Design review of a minibinder against PhoB

The target is the phosphate regulon response regulator PhoB (two-component system, OmpR family) from Sphingobacteriaceae.

Target sequence: MKRTNILVIEDDHAIRDIVSYVLWSEGYDVLTCDTLEPLEQIAACRPELIVLDEWINAREGTMLCKEIKKIHQLARVPVIILSTASDIEQIALSCKADGFVHKPFDVDVLLAEIKKCLTKNADAISHQ

Starting binder sequence: QFIEFIRKRFPDEDPEAIKEIAEAILESLKEYLAEVEKDPTKYPTLINFLRELIPELEEYLASQ

Nothing here is measured experimentally; all structures and binding effects are computational predictions.

1. The Q1W variant receives a predicted verdict of severely impaired binder. Q1, at the binder's N-terminus, only grazes target Y21 and W24, yet with tryptophan there the binder cannot be placed reliably on the target. A bulky ring may be hard to accommodate beside those aromatic residues, although such faint contacts do not explain so large a loss. Glutamine stays.

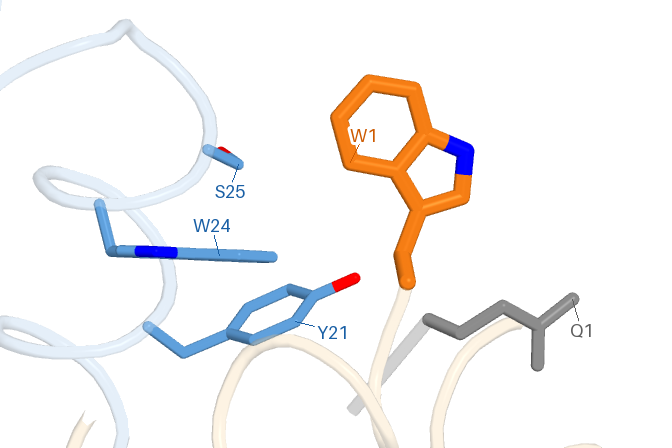
Q1W beside target Y21, W24 and S25, with the old side chain in gray, the new one in orange and target residues in blue. In every panel, a dashed line is a polar contact in that particular model; some don't hold up in repeat predictions, and the text doesn't count them.

2. With F49R, predicted engagement of the target wanes. F49, in binder helix 3, lies against a hydrophobic patch formed by target I18, Y21, V22 and V107. Arginine merely brushes target Y21, V22, S25 and E26. Elsewhere, binder F2 loses its backbone hydrogen bond to target Y21, and binder L46 loses its packing against target F105. A charged side chain probably covers this patch poorly, and F49 is retained.

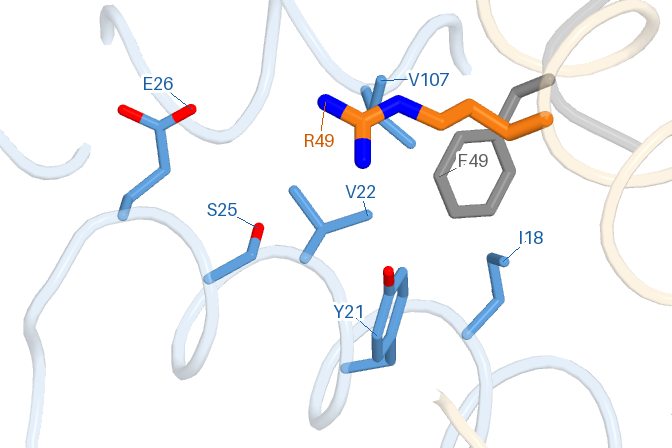
F49R among target I18, Y21, V22, S25, E26 and V107.

3. According to the prediction, the F2E variant binds worse than the best design so far, which is still the starting sequence. F2, in binder helix 1, rests against target Y21 and hydrogen-bonds to it through the backbone. The glutamate variant has no dependable bound structure. Since glutamate offers the same backbone groups, the likelier cause is the exchange of an aromatic surface for a charge beside the tyrosine ring. The mutation is dropped.

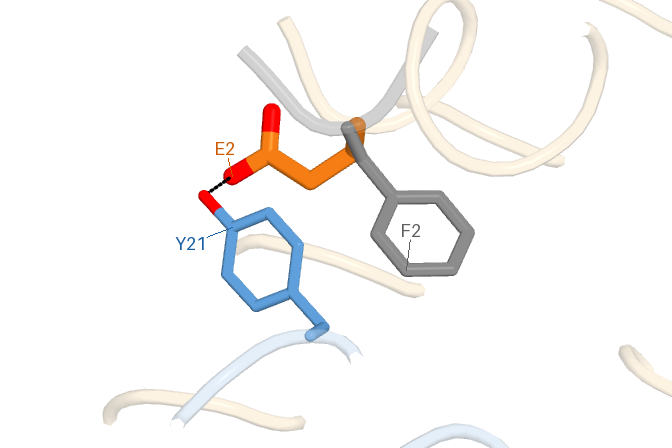
F2E next to target Y21.

4. Q1F may render the binder less potent than the best design so far, as modelled. Where glutamine makes glancing contact with target Y21 and W24, phenylalanine leaves the binding geometry uncertain. The loss is smaller than with tryptophan, consistent with a penalty for aromatic bulk at the binder's first position, though the contacts establish no mechanism. Q1 is kept.

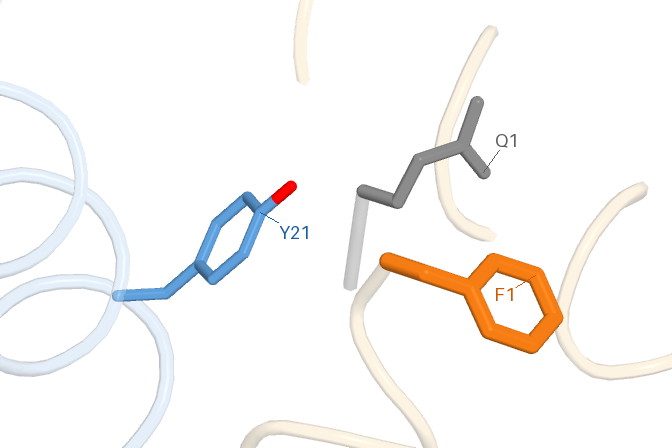
Q1F next to target Y21.

5. Variant Y32W is predicted to be affinity-lowering. Y32, in binder helix 2, covers the nonpolar side chains of A14, I15 and I18 on a target helix. With tryptophan, the complex is too uncertain for its contacts to be read. Both residues are aromatic, so the larger, differently shaped indole may simply fit this surface less well. Tyrosine remains.

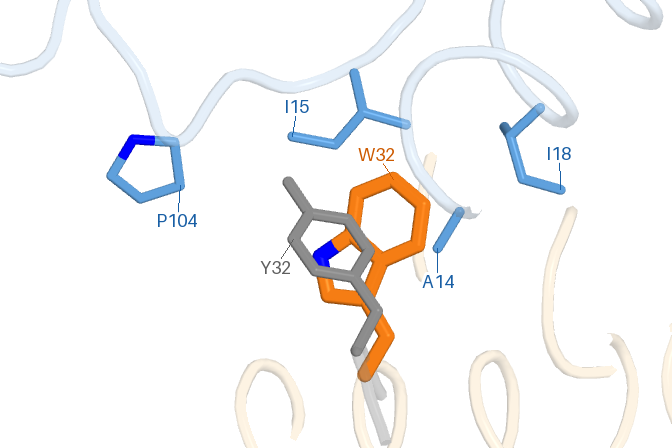
Y32W with target A14, I15, I18 and P104.

6. With Y32L, modelled binding to the target drops. Leucine keeps the contact with target A14 but gives up I15 and I18. The backbone hydrogen bond from binder F2 to target Y21 also disappears, as does the packing of binder L46 against target F105. Taken with Y32W, this suggests that hydrophobicity alone is insufficient and that tyrosine's reach and shape matter. The mutation is not adopted.

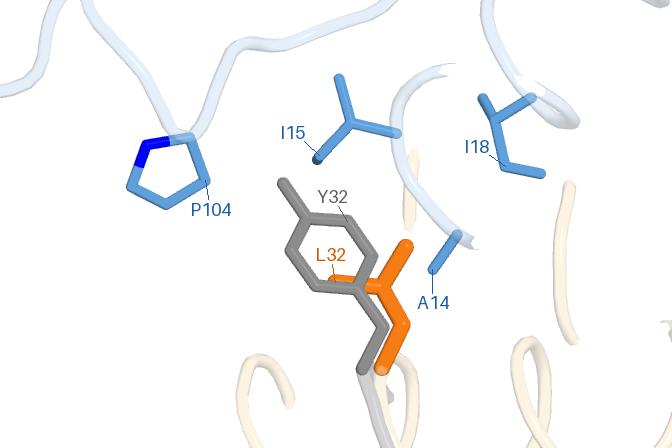
Y32L with target A14, I15, I18 and P104.

7. For the V36Y variant, the computed verdict is an impaired binder. V36, further along binder helix 2, sits against P104 in a target loop, a nonpolar contact suited to a compact side chain. The tyrosine variant yields no trustworthy placement. Its much larger ring may crowd the loop, and valine is retained.

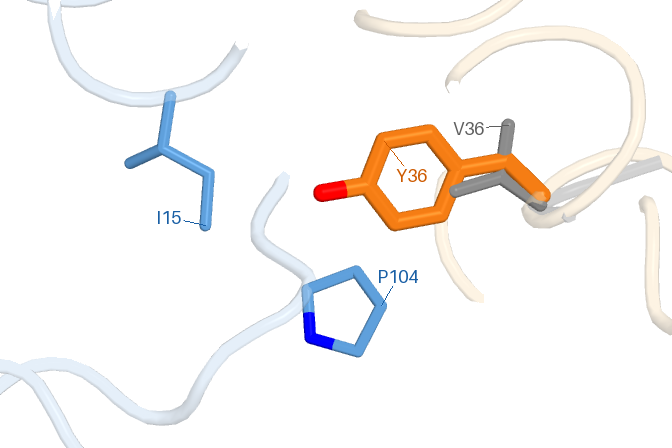
V36Y laid onto the earlier design's pose, with target I15 and P104.

8. Predicted engagement of the target by the Y43D variant wanes sharply. Y43, in the binder loop between helices 2 and 3, leans on target P104 and F105. Proline and phenylalanine are both good partners for an aromatic ring, whereas aspartate is short, charged and costly to bury. That mismatch may be why no reliable complex emerges. The starting sequence remains the best design so far.

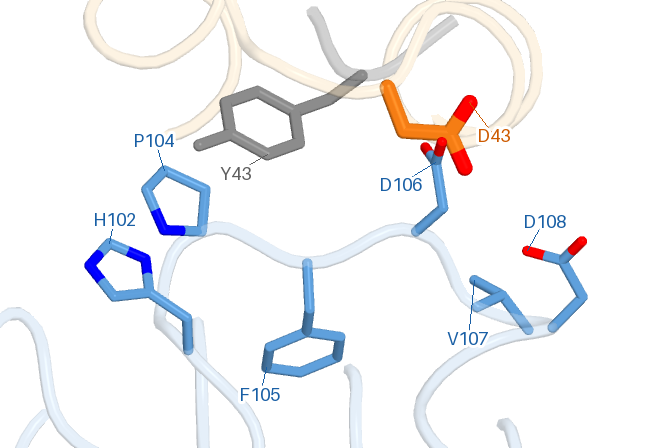
Y43D laid onto the earlier design's pose, with target H102, P104, F105, D106, V107 and D108.

9. According to the prediction, the T45R variant binds better than the best design so far. T45, near the start of binder helix 3, lies against target D106 and hydrogen-bonds to it through both backbone and side chain. Arginine preserves the backbone bond and the packing, extends to target D108, and forms salt bridges with both aspartates. This charge pairing plausibly outweighs the loss of the threonine hydroxyl and of the backbone bond from binder F2 to target Y21. T45R is carried forward.

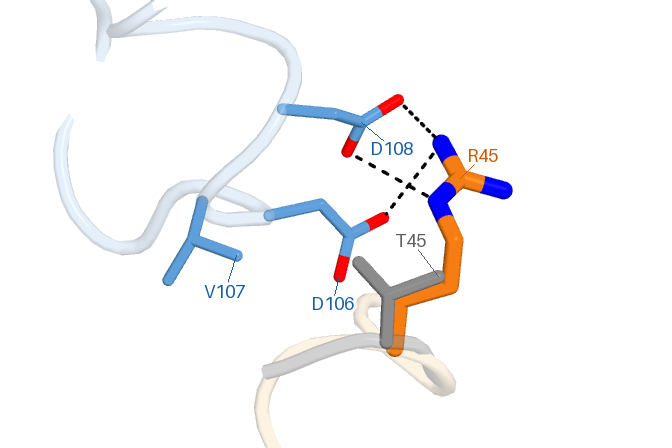
T45R beside target D106, V107 and D108.

10. P55T is expected to make the binder more potent than the best design so far, the T45R variant. Neither proline nor threonine at this position in binder helix 3 has a lasting contact with the target. The only interface change is that binder R45 stops packing against target D108, so the contacts do not explain the gain. Proline lacks the backbone NH used in helical hydrogen bonding, and replacing it may steady the helix. P55T is kept alongside T45R.

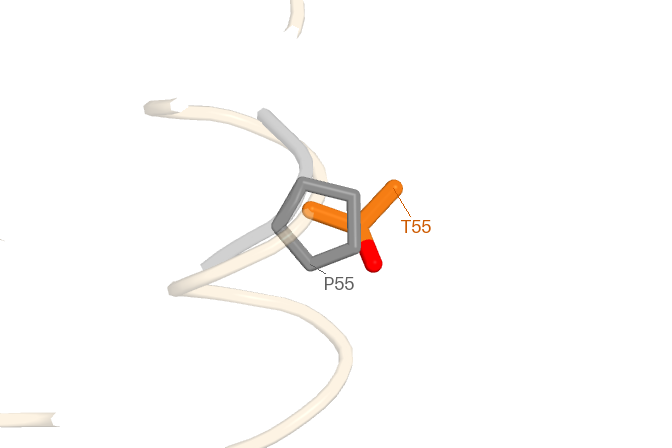
P55T, with no target residue near enough to be drawn.

11. Variant F49V is computed to be affinity-lowering. Phenylalanine spans target I18, Y21, V22 and V107, while valine reaches only V107. Binder L46 picks up a contact with target I18, but this does not make up the difference. Since both a long charged residue and a small nonpolar one fare worse here, the patch appears to need a side chain that is broad as well as hydrophobic. F49 stays.

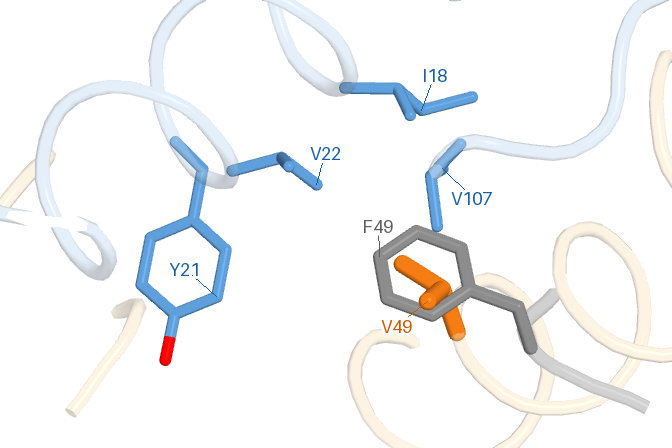
F49V among target I18, Y21, V22 and V107.

12. With L46H, binding to the target drops steeply in the model. L46, in binder helix 3, nestles against target F105 and makes a backbone hydrogen bond to target D106. The histidine variant cannot be positioned with confidence. Its flat, polar ring probably suits this nonpolar contact poorly, especially if its nitrogens are buried without hydrogen-bond partners. Leucine is retained.

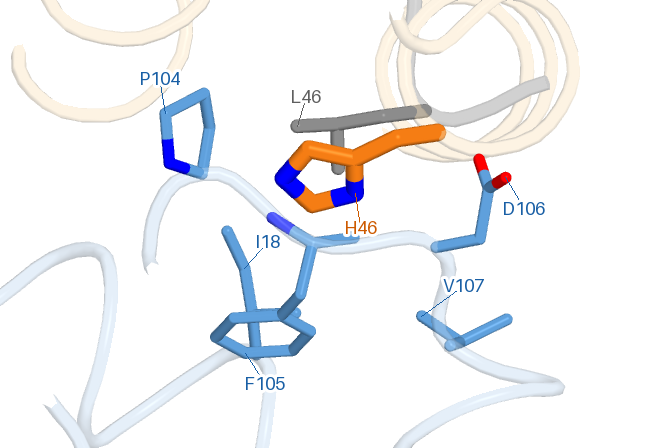
L46H with target I18, P104, F105, D106 and V107.

13. The L29F variant receives a predicted verdict of improved binder. L29, in binder helix 2, contacts only target I18. Phenylalanine holds that contact and spreads onto A14 and D17 along the same target helix. The likely benefit is fuller coverage, with the broad ring occupying space that leucine leaves open. L29F joins T45R and P55T in the best design so far.

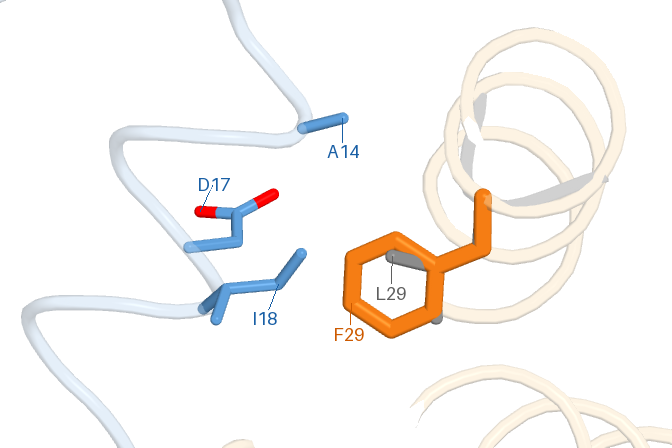
L29F against target A14, D17 and I18.

14. With S28N, predicted engagement of the target persists essentially unchanged. S28, in binder helix 2, now only skims target H13 and A14, and asparagine does the same. Exchanging one small polar residue for another at the edge of the interface seems to add nothing and disturb little. Serine is kept.

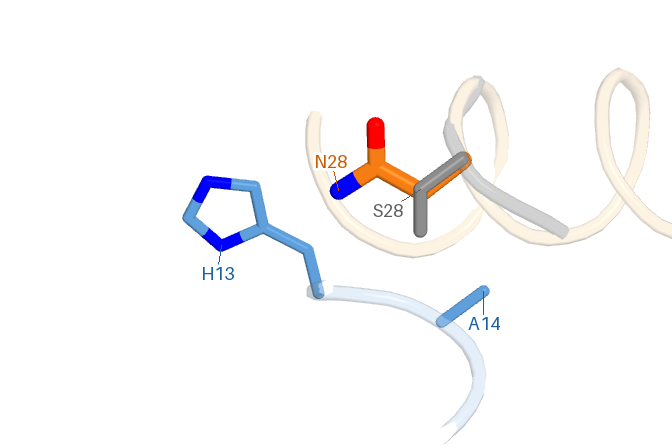
S28N near target H13 and A14.

15. According to the prediction, the Q64N variant binds about as well as the best design so far. Q64 is the binder's C-terminal residue, and neither it nor asparagine stays in contact with the target. Shortening an amide side chain by one methylene there presumably leaves the interface alone. The mutation is not carried forward.

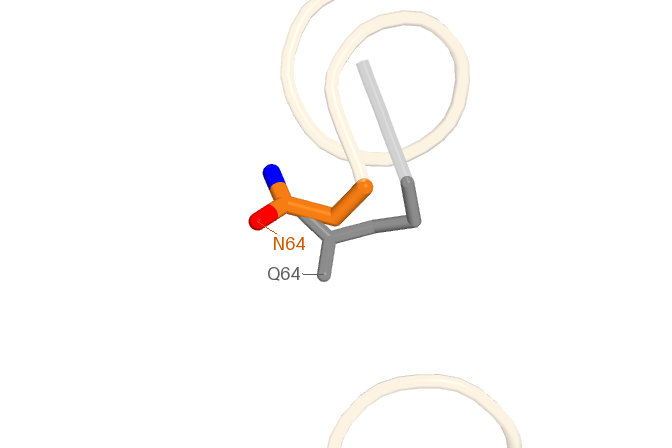
Q64N, with no target residue within drawing distance.

16. Y32L, now made alongside L29F, T45R and P55T, is expected to leave the binder less potent than the best design so far. Leucine again retains target A14 and loses I15 and I18. Binder Y43 gains a hydrogen bond to the backbone of target P104, without rescuing the variant. Seeing the same loss in two backgrounds strengthens the inference that tyrosine's coverage of the isoleucines matters. Y32 stays.

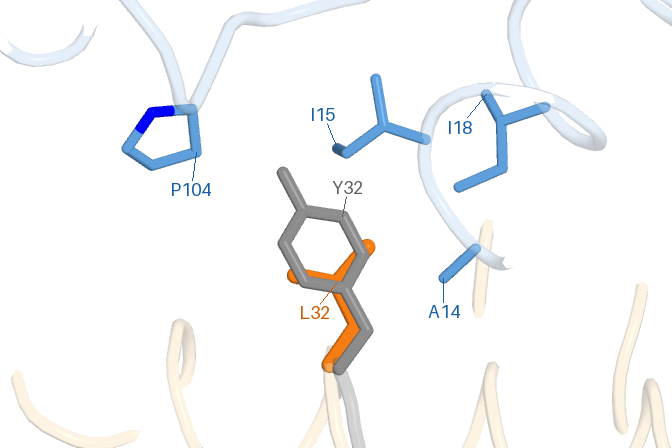
Y32L beside target A14, I15, I18 and P104.

17. Variant F29R is predicted to be strongly affinity-lowering. Binder F29 lies across target A14, D17 and I18, and with arginine in its place no credible bound arrangement is found. Arginine could in principle pair with D17, but the order of phenylalanine, then leucine, with arginine failing to settle, suggests that this site rewards nonpolar coverage. Phenylalanine is retained.

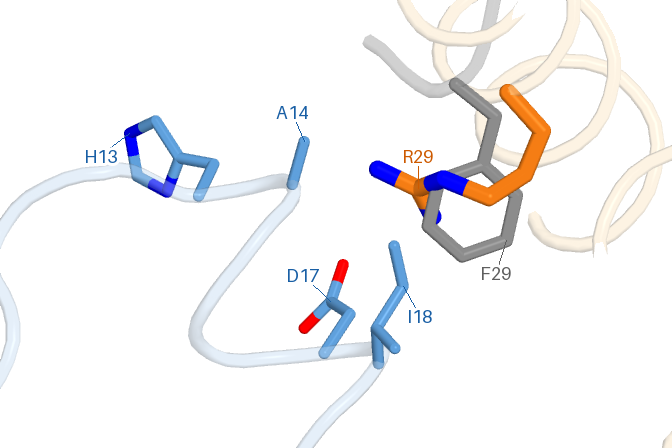
F29R with target H13, A14, D17 and I18.

18. With Q1M, modelled binding to the target holds roughly steady. Like glutamine, methionine at the binder's N-terminus makes only light contact with target Y21 and W24. Both side chains are slender and flexible, which suggests that the losses with tryptophan and phenylalanine reflect rigid bulk more than hydrophobicity. Q1 remains.

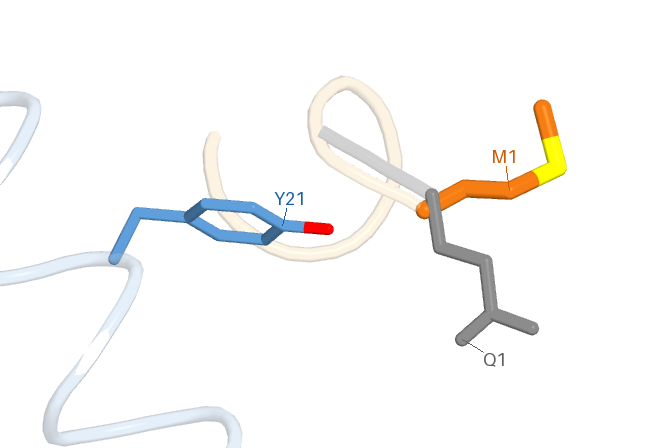
Q1M next to target Y21.

The best design overall is variant 13, which carries L29F, T45R and P55T. It is predicted to bind far better than the starting design, and its interface is modelled with confidence.

Final binder sequence: QFIEFIRKRFPDEDPEAIKEIAEAILESFKEYLAEVEKDPTKYPRLINFLRELITELEEYLASQ

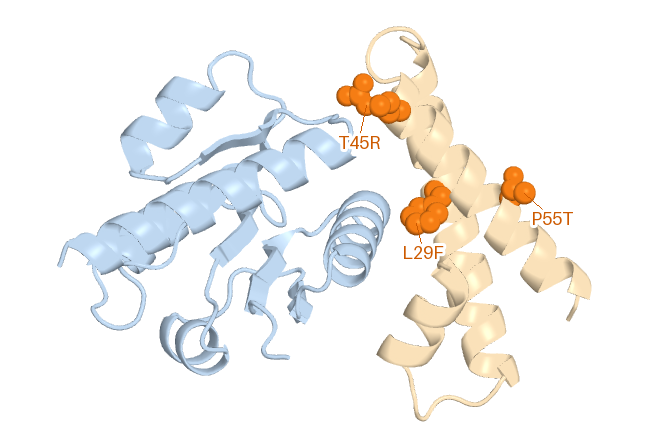
The whole final complex, with the target in pale blue, the binder in pale orange and the side chains changed by L29F, T45R and P55T as orange spheres.

The predictions favor a binder that covers the target's helical face from A14 to W24 with well-fitted aromatic and aliphatic side chains. Binder F29 and Y32 cover the end around target A14 and I18, while binder F49 bridges target I18, Y21, V22 and V107. Binder F2 adds an aromatic contact with target Y21. Binder F5, K8, I25, L50 and L53 also lie against this face in the final model, although no variant tests them.

Around target P104 to D108, the predictions favor nonpolar packing next to a well-placed positive charge. On the binder, that means an aromatic ring at position 43, leucine at 46, and arginine at 45 to meet target D106 and D108. Away from the interface, threonine is preferred to proline at binder position 55, possibly for the sake of helix 3.

The predictions disfavor the charged or polar replacements tried at binder positions 2, 29, 43, 46 and 49, even where an opposite charge lies nearby, and smaller aliphatic residues at 32 and 49. Added bulk helps at 29, but tryptophan at 32, tyrosine at 36 and aromatic rings at 1 all lower predicted binding, so each side chain should be sized to its own site.